The target was a DUF1127 domain-containing protein from Pseudoruegeria.

Target sequence: MAYINTAAHNEFAPLRRAAELLEGFKAKRELRRKYLELYNELDALSDRDLNDIGISRYNIADIARKHVYGA

Starting nanobody (VHH), numbered sequentially along the chain: QVQLQESGGGLVQAGGSLRLSCAVSGSGLLVLGMGWYRQAPGKQREFVASINVNGQINYRDSVKGRFTISRDNAKNTVYLQMNSLKPEDTAVYYCNAAVLLSGSGGRIYSYWGQGTQVTVSS

Here is the predicted structure of the unmutated complex.
Amino acid sequence: MAYINTAAHNEFAPLRRAAELLEGFKAKRELRRKYLELYNELDALSDRDLNDIGISRYNIADIARKHVYGA
Amino acid sequence: QVQLQESGGGLVQAGGSLRLSCAVSGSGLLVLGMGWYRQAPGKQREFVASINVNGQINYRDSVKGRFTISRDNAKNTVYLQMNSLKPEDTAVYYCNAAVLLSGSGGRIYSYWGQGTQVTVSS
């Protein structure tokens, strides 16, 4: 079968950029979803549970962020 | 689903060193804290060391200065570096982890490893 011109994938750079932006958006939305889920589960812990493991309720956001985003 | 695997035990002469490892495996989990306990024959299980998700560390007084606990967050692995070992340190060492499971509704579960034998000869 005839070869598709290898430059053709580059000739559609605007469409490839749009697809790349969409995938980036989806990835960010998935990470935010995971972060919010984890934050809510940590926030649902009682003050006793948090104290027993030695973490402050004020640190929950940081803990969730570091776990989901790695920083 | 959640499993803890200890390693690094063995036979060592007094004054020697050993490094224990404990890895937590499973998906959808956050390890909030990990620790080591030990049990010698005929004695109750006793706390040795712990480290939580914020890096706060506690030691049993008799091991302070000789044992060092550390954690590799990327691997969900805790280590216990045991230096200046004494015959009194002879025991089965157990790893423990406090884990938050995704979808649990904010519940903490405690898991234990199978234990690894540490024997210190005089």

All structures and outcomes described here were computed rather than measured.

## Trial 1: L32F

Carrying L32F, the binder was predicted to interact far more weakly than the starting design, which remained the incumbent (the best design so far). Leu32 in CDR1 had rested against target Ile53, whereas the variant could not be placed reliably. An aromatic ring may have been too bulky for this site.

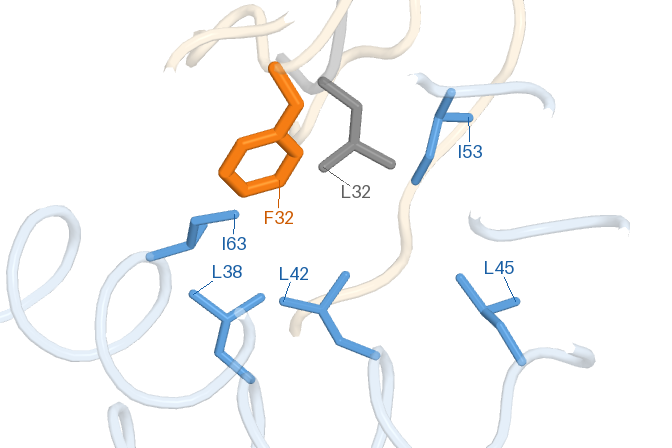
L32F near target Leu38, Leu42, Leu45, Ile53 and Ile63, with the old side chain gray, the new one orange and target residues blue. Only one of the repeated predictions is pictured each time, with dashes for its possible hydrogen bonds; a bond that most other predictions lack is treated as absent in the text.

## Trial 2: L29I, N54F, I108L

The predicted interface with L29I, N54F and I108L was about as good as that of the incumbent, which was retained. CDR1 residue 29 still only grazed target His67. In CDR2, Phe54 packed against target Ile55, Asn59 and Ile63, which Asn54 had merely brushed. CDR3 residue 108 kept target Asp49 and Ile53 but lost Leu45. Binder Leu32 gained target Leu42 and Ile55, while binder Leu30 lost Leu42. These gains and losses may have cancelled.

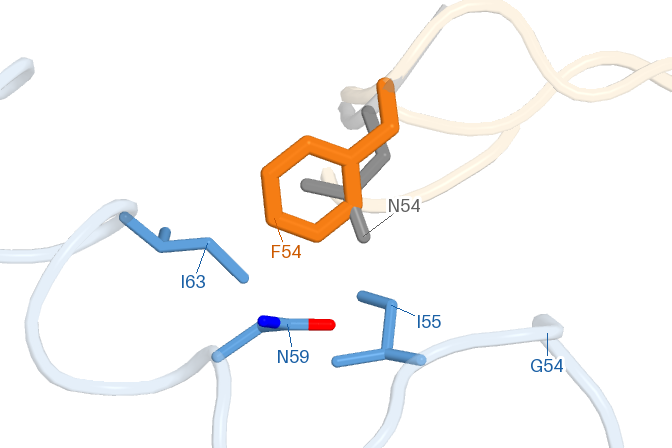
N54F beside target Gly54, Ile55, Asn59 and Ile63.

## Trial 3: L101Y

When introduced into the binder, L101Y impaired predicted binding and was dropped. Leu101 in CDR3 had only skimmed target Glu41, yet the variant had no dependable binding mode. So slight a contact did not explain the loss.

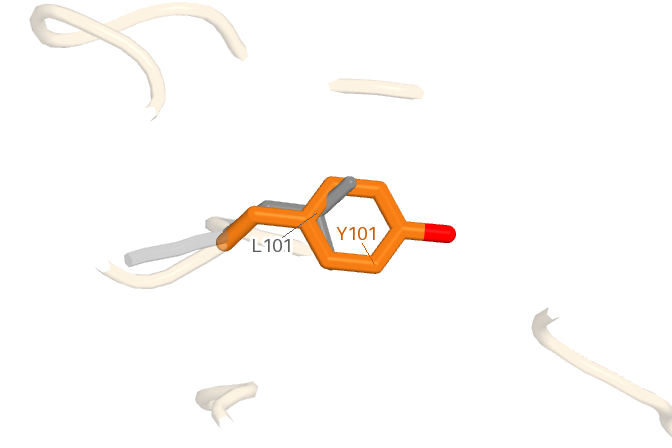
L101Y, with no target residue close enough to draw.

## Trial 4: G106K

With G106K, the modelled interaction was weaker than the incumbent's, and the mutation was discarded. Gly106 in CDR3 had lightly touched target Glu41, Ala44 and Leu45; with lysine, the binder's placement became uncertain. A long side chain may not have fitted, despite the opposite charge nearby.

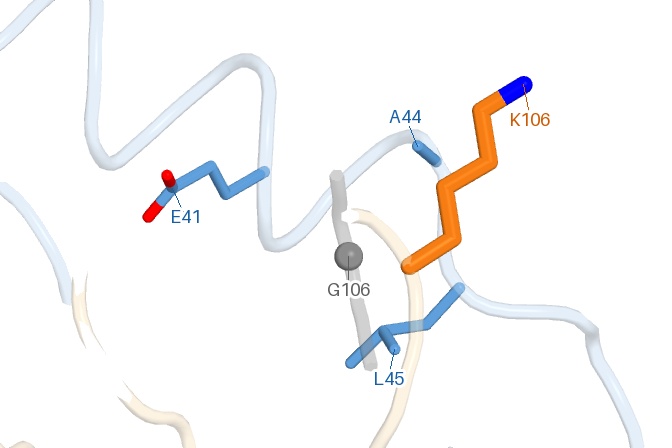
G106K near target Glu41, Ala44 and Leu45.

## Trial 5: L100I, S102R, G103D

The computed interface with L100I, S102R and G103D was worse, so the incumbent stood. In its CDR3, Leu100 packed against target Glu41 and Leu42, Ser102 grazed Glu37 and Glu41, and the Gly103 backbone hydrogen-bonded to Glu41. The variant gave no reliable complex. Asp103 might have repelled the target glutamates, but no mutation could be singled out.

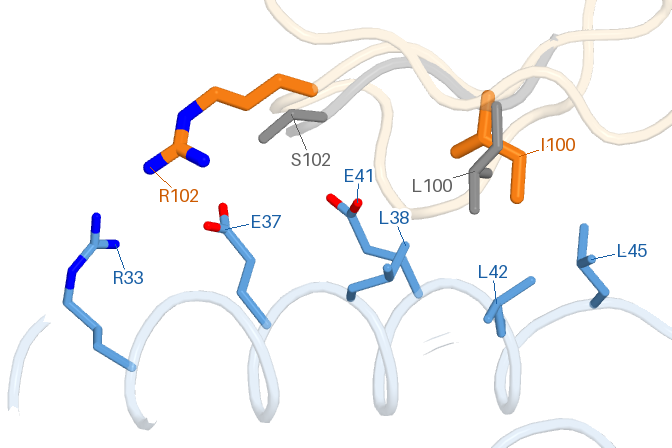
L100I and S102R overlaid on the incumbent's pose, with target Arg33, Glu37, Leu38, Glu41, Leu42 and Leu45.

## Trial 6: L100R

L100R severely impaired predicted binding and was rejected. Leucine's packing against target Glu41 and Leu42 gave way to an uncertain arrangement. Although arginine can pair with glutamate, its charge was probably ill suited to this partly nonpolar site.

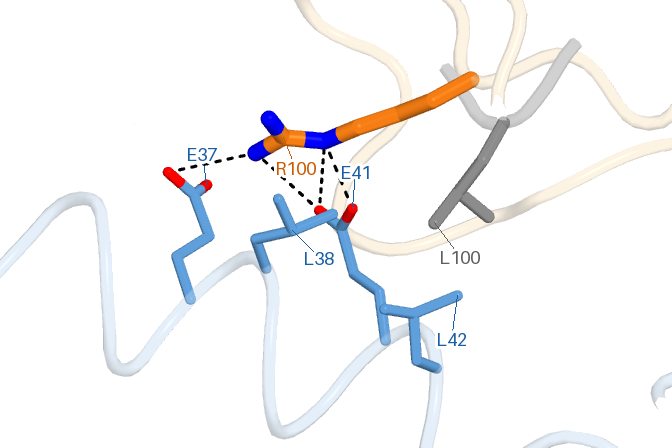
L100R near target Glu37, Leu38, Glu41 and Leu42.

## Trial 7: L30K, N52D, L101N

Carrying L30K, N52D and L101N, the binder was expected to bind far more weakly, and the incumbent stayed. Binder Leu30 had nestled against target Leu38, Leu42 and His67, Asn52 in CDR2 had hydrogen-bonded to the backbone of target Ile53 and Gly54, and Leu101 had brushed target Glu41. No clear binding mode remained. Plausible causes included a charge among the leucines and loss of the Asn52 amide as a hydrogen-bond donor.

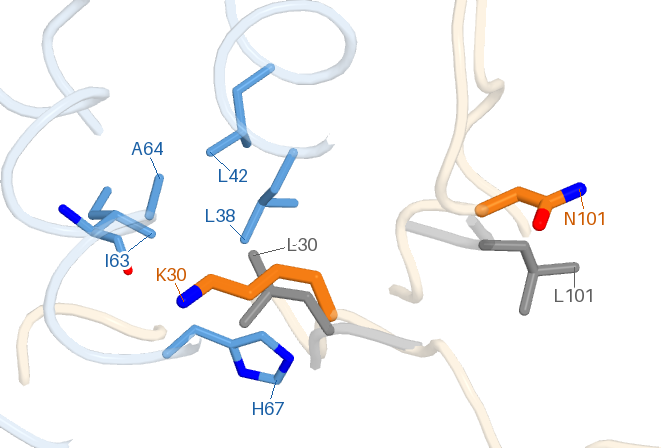
L30K and L101N overlaid on the incumbent's pose, with target Leu38, Leu42, Ile63, Ala64 and His67.

## Trial 8: G106E

The predicted interface for G106E was far worse than the incumbent's, and it was not adopted. Glycine's light contacts with target Glu41, Ala44 and Leu45 gave way to an uncertain placement. Losses with both charges suggested limited room, and repulsion from Glu41 may have made glutamate the costlier.

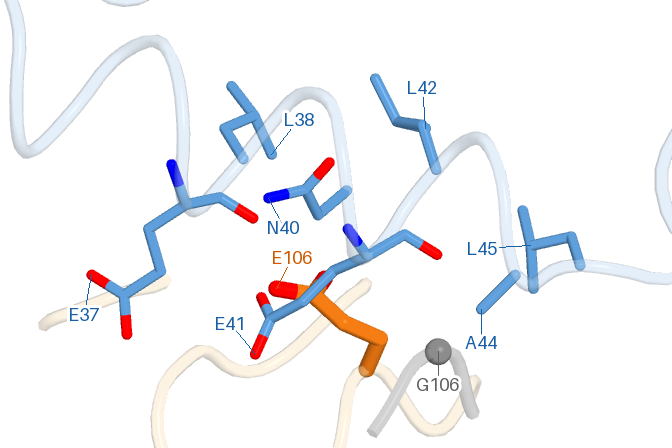
G106E overlaid on the incumbent's pose, with target residues including Glu41, Ala44 and Leu45.

## Trial 9: L32P

Introducing L32P greatly weakened modelled binding, leaving the incumbent in place. Leucine had contacted target Ile53, but the proline variant could not be positioned with confidence. Proline has less reach and constrains the backbone; together with L32F, this suggested that leucine's shape mattered.

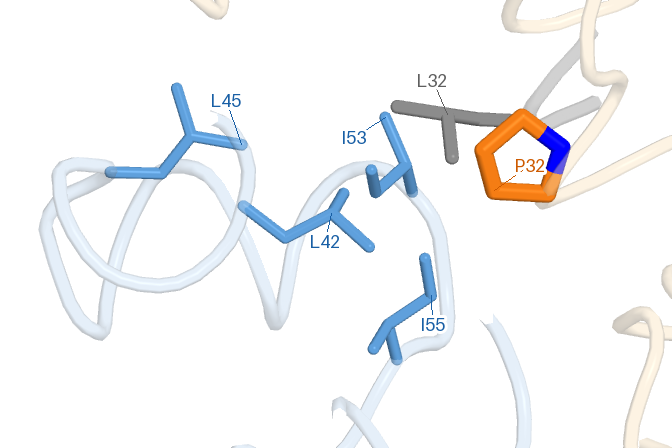
L32P near target Leu42, Leu45, Ile53 and Ile55.

## Trial 10: L30H, N52L, L101N

With L30H, N52L and L101N, the predicted interaction was far weaker than the incumbent's, and none was kept. No trustworthy complex emerged. Histidine was more polar than the leucine that had met target Leu38, Leu42 and His67, and a leucine side chain could not reproduce Asn52's hydrogen bonds to the target backbone. Neither effect was separable from the change at peripheral binder residue 101.

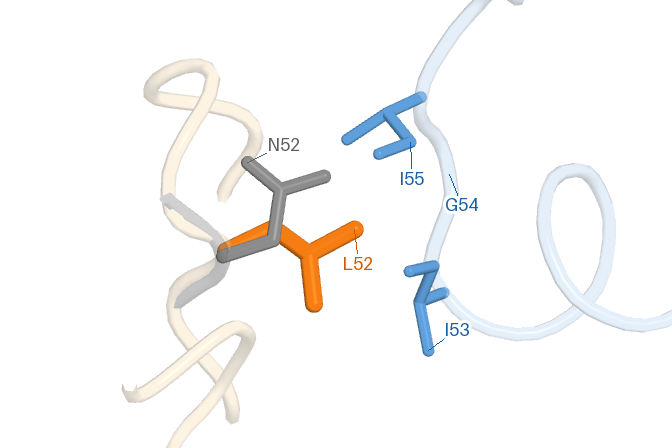
N52L overlaid on the incumbent's pose, with target Ile53, Gly54 and Ile55.

## Trial 11: S104R

The computed interface for S104R was better than the incumbent's, and this variant replaced it. Ser104 in CDR3 had made a backbone hydrogen bond to target Glu41, which Arg104 only grazed. The contacts did not explain the gain, although a positive charge may have complemented this acidic stretch of helix.

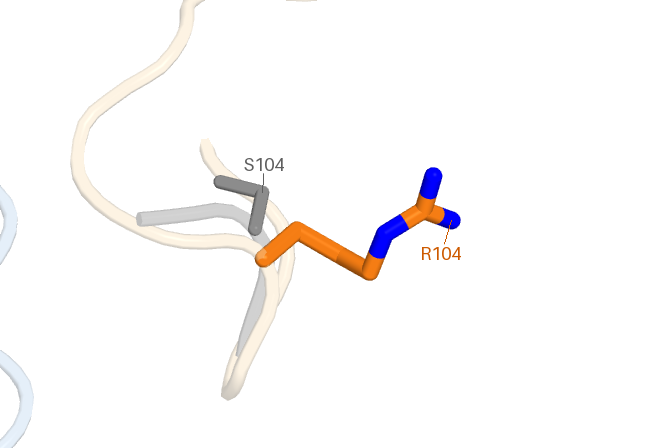
S104R, with no target residue near enough to show.

## Trial 12: L100V

In the new incumbent, L100V impaired predicted binding and was dropped. Leucine had packed against target Glu41 and Leu42, whereas valine scarcely reached Leu38, Leu42 and Leu45. Binder Leu32 gained packing on target Leu42 without making up the difference. Position 100 appeared to need length as well as hydrophobicity.

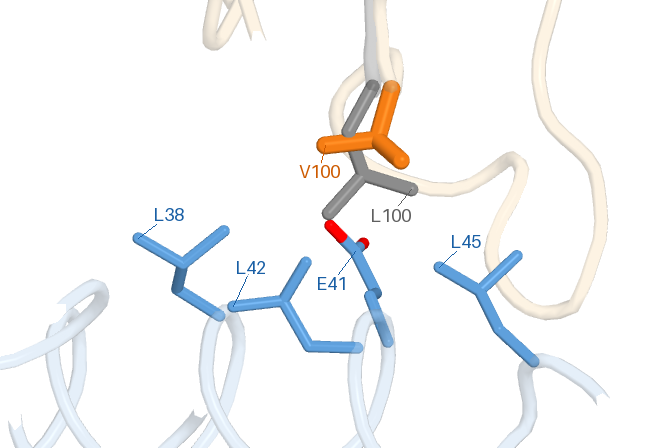
L100V near target Leu38, Glu41, Leu42 and Leu45.

## Trial 13: G103S

Carrying G103S, the binder formed a far weaker modelled interaction than the incumbent, so glycine was retained. Its backbone had hydrogen-bonded to target Glu41, while the serine variant had no well-defined placement. The loop may have relied on glycine's small size or unusual backbone angles.

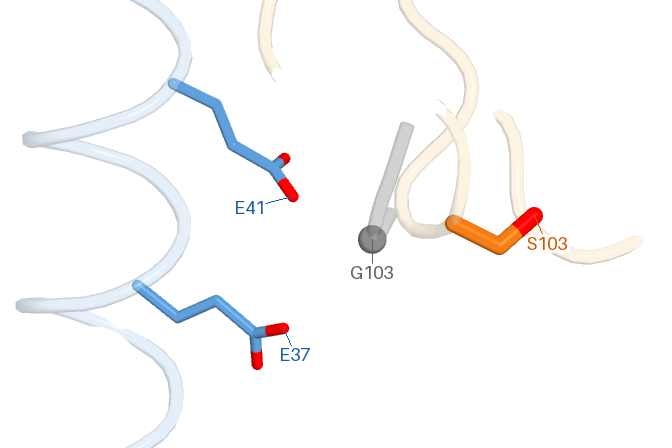
G103S beside target Glu37 and Glu41.

## Trial 14: S102I

The predicted interface for S102I was far better than the incumbent's, and the mutation was carried forward with S104R. Ser102 had only brushed target Glu37 and Glu41, whereas Ile102 packed against Glu37 and Leu38. The larger nonpolar side chain probably extended the buried surface along the target helix.

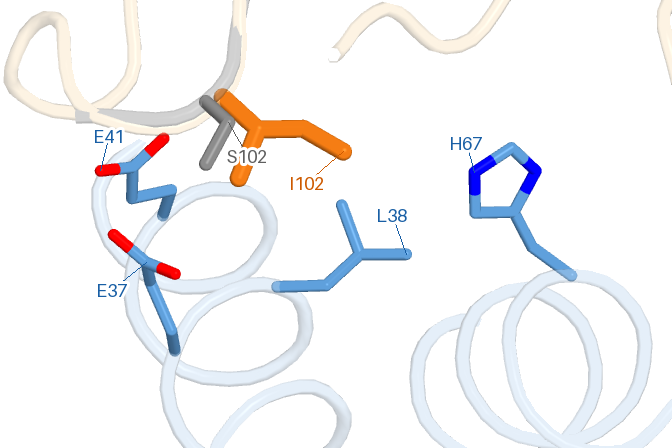
S102I near target Glu37, Leu38, Glu41 and His67.

## Trial 15: G103P

When introduced into this incumbent, G103P sharply reduced predicted binding and was rejected. Proline rested against target Glu37, but the backbone hydrogen bond to Glu41 disappeared. Proline lacks a backbone NH, and the earlier serine result suggested that glycine's geometry mattered too.

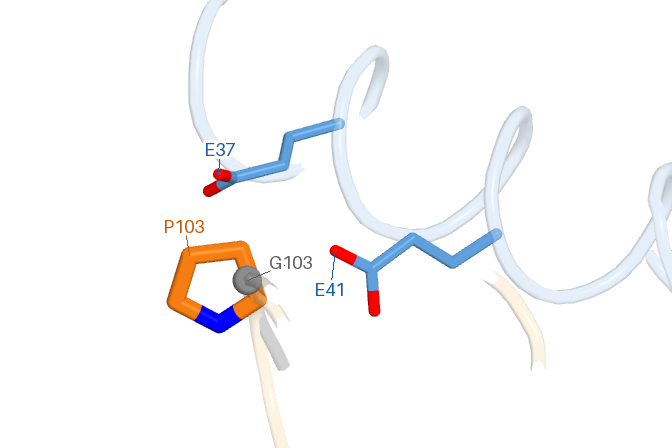
G103P beside target Glu37 and Glu41.

## Trial 16: G33L, N54L, I108L

With G33L, N54L and I108L, the binder was predicted to interact more strongly and became the incumbent. In CDR1, Leu33 reached target Ile53, where glycine had made no steady contact. Leu54 turned glancing contacts into packing against target Ile55, Asn59 and Ile63, and Leu108 preserved those with target Leu45, Asp49 and Ile53.

Elsewhere, binder Leu32 exchanged target Ile55 for Leu42, binder Leu100 added target Leu45, and the binder's Gly105 backbone hydrogen-bonded to target Glu41. Broader nonpolar coverage probably helped, though no mutation was tested alone.

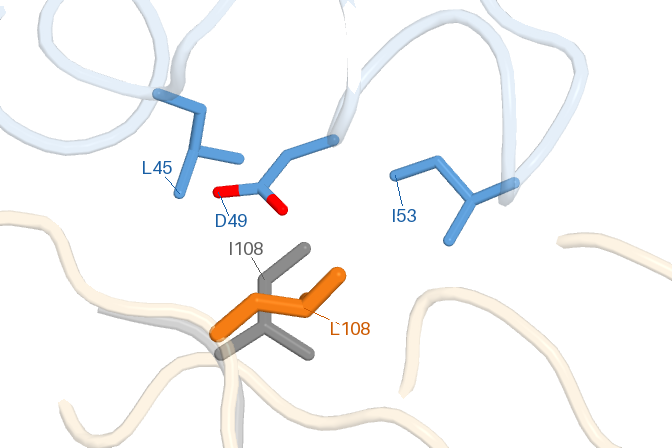
I108L near target Leu45, Asp49 and Ile53.

## Trial 17: L30V, L54F, G105L

The computed interface with L30V, L54F and G105L was far worse than the incumbent's, and the set was discarded. Val30 kept target Leu38 and His67 but lost Leu42. Phe54 retained target Ile55, Asn59 and Ile63, Leu105 in CDR3 kept the backbone bond to target Glu41, and binder Leu32 regained target Ile55. Shorter reach at position 30 or added bulk at the other two could have contributed, but the modest contact changes did not establish a cause.

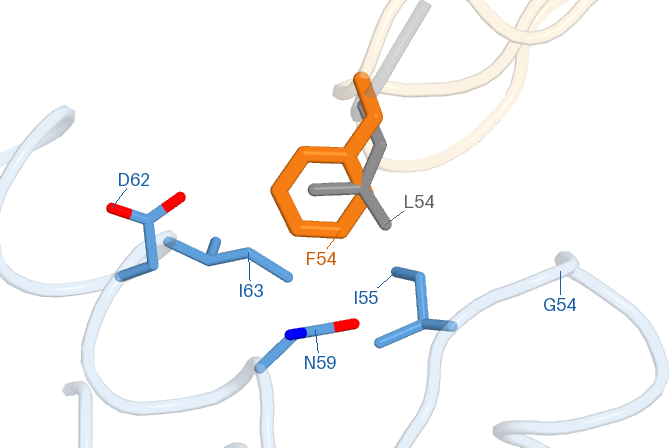
L54F near target Gly54, Ile55, Asn59, Asp62 and Ile63.

## Final design and target preferences

The best design came from trial 16 and carried G33L, N54L, S102I, S104R and I108L. Its complex was modelled with confidence, and its predicted binding was far better than the starting design's.

Final sequence: QVQLQESGGGLVQAGGSLRLSCAVSGSGLLVLLMGWYRQAPGKQREFVASINVLGQINYRDSVKGRFTISRDNAKNTVYLQMNSLKPEDTAVYYCNAAVLLIGRGGRLYSYWGQGTQVTVSS

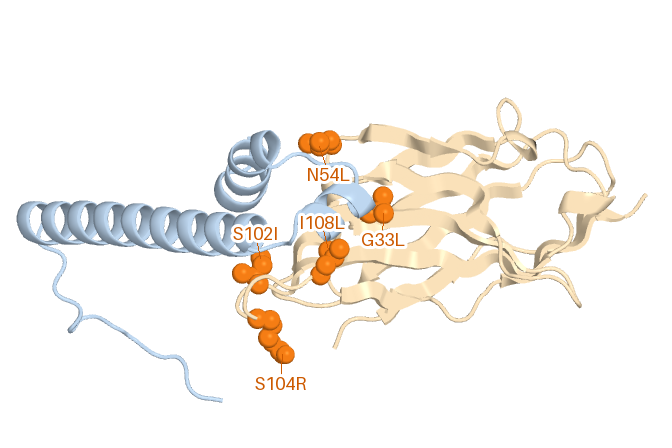
The final complex, with the target pale blue, the binder pale orange and side chains that differ from the start as orange spheres.

The predictions favored a broad aliphatic surface. Binder Leu30, Leu32, Leu100 and Ile102 together covered target Leu38, Leu42 and Leu45, with Ile102 giving the clearest single gain. Binder Leu32, Leu33 and Leu108 met target Ile53, while binder Val53 and Leu54 covered the region around target Ile63. The leucines at 33, 54 and 108 were supported only as a group.

The favored polar features were binder Asn52, bonded to the backbone of target Ile53 and Gly54, and the backbones of binder Gly103 and Gly105, bonded to target Glu41. Arginine was preferred to serine at binder position 104 despite little direct contact.

The predictions argued against replacing binder Gly103 or Gly106, shortening or charging Leu100, and placing phenylalanine or proline at 32 or tyrosine at 101. Changes to Leu30 and Asn52 also fared poorly, although only combinations were tested.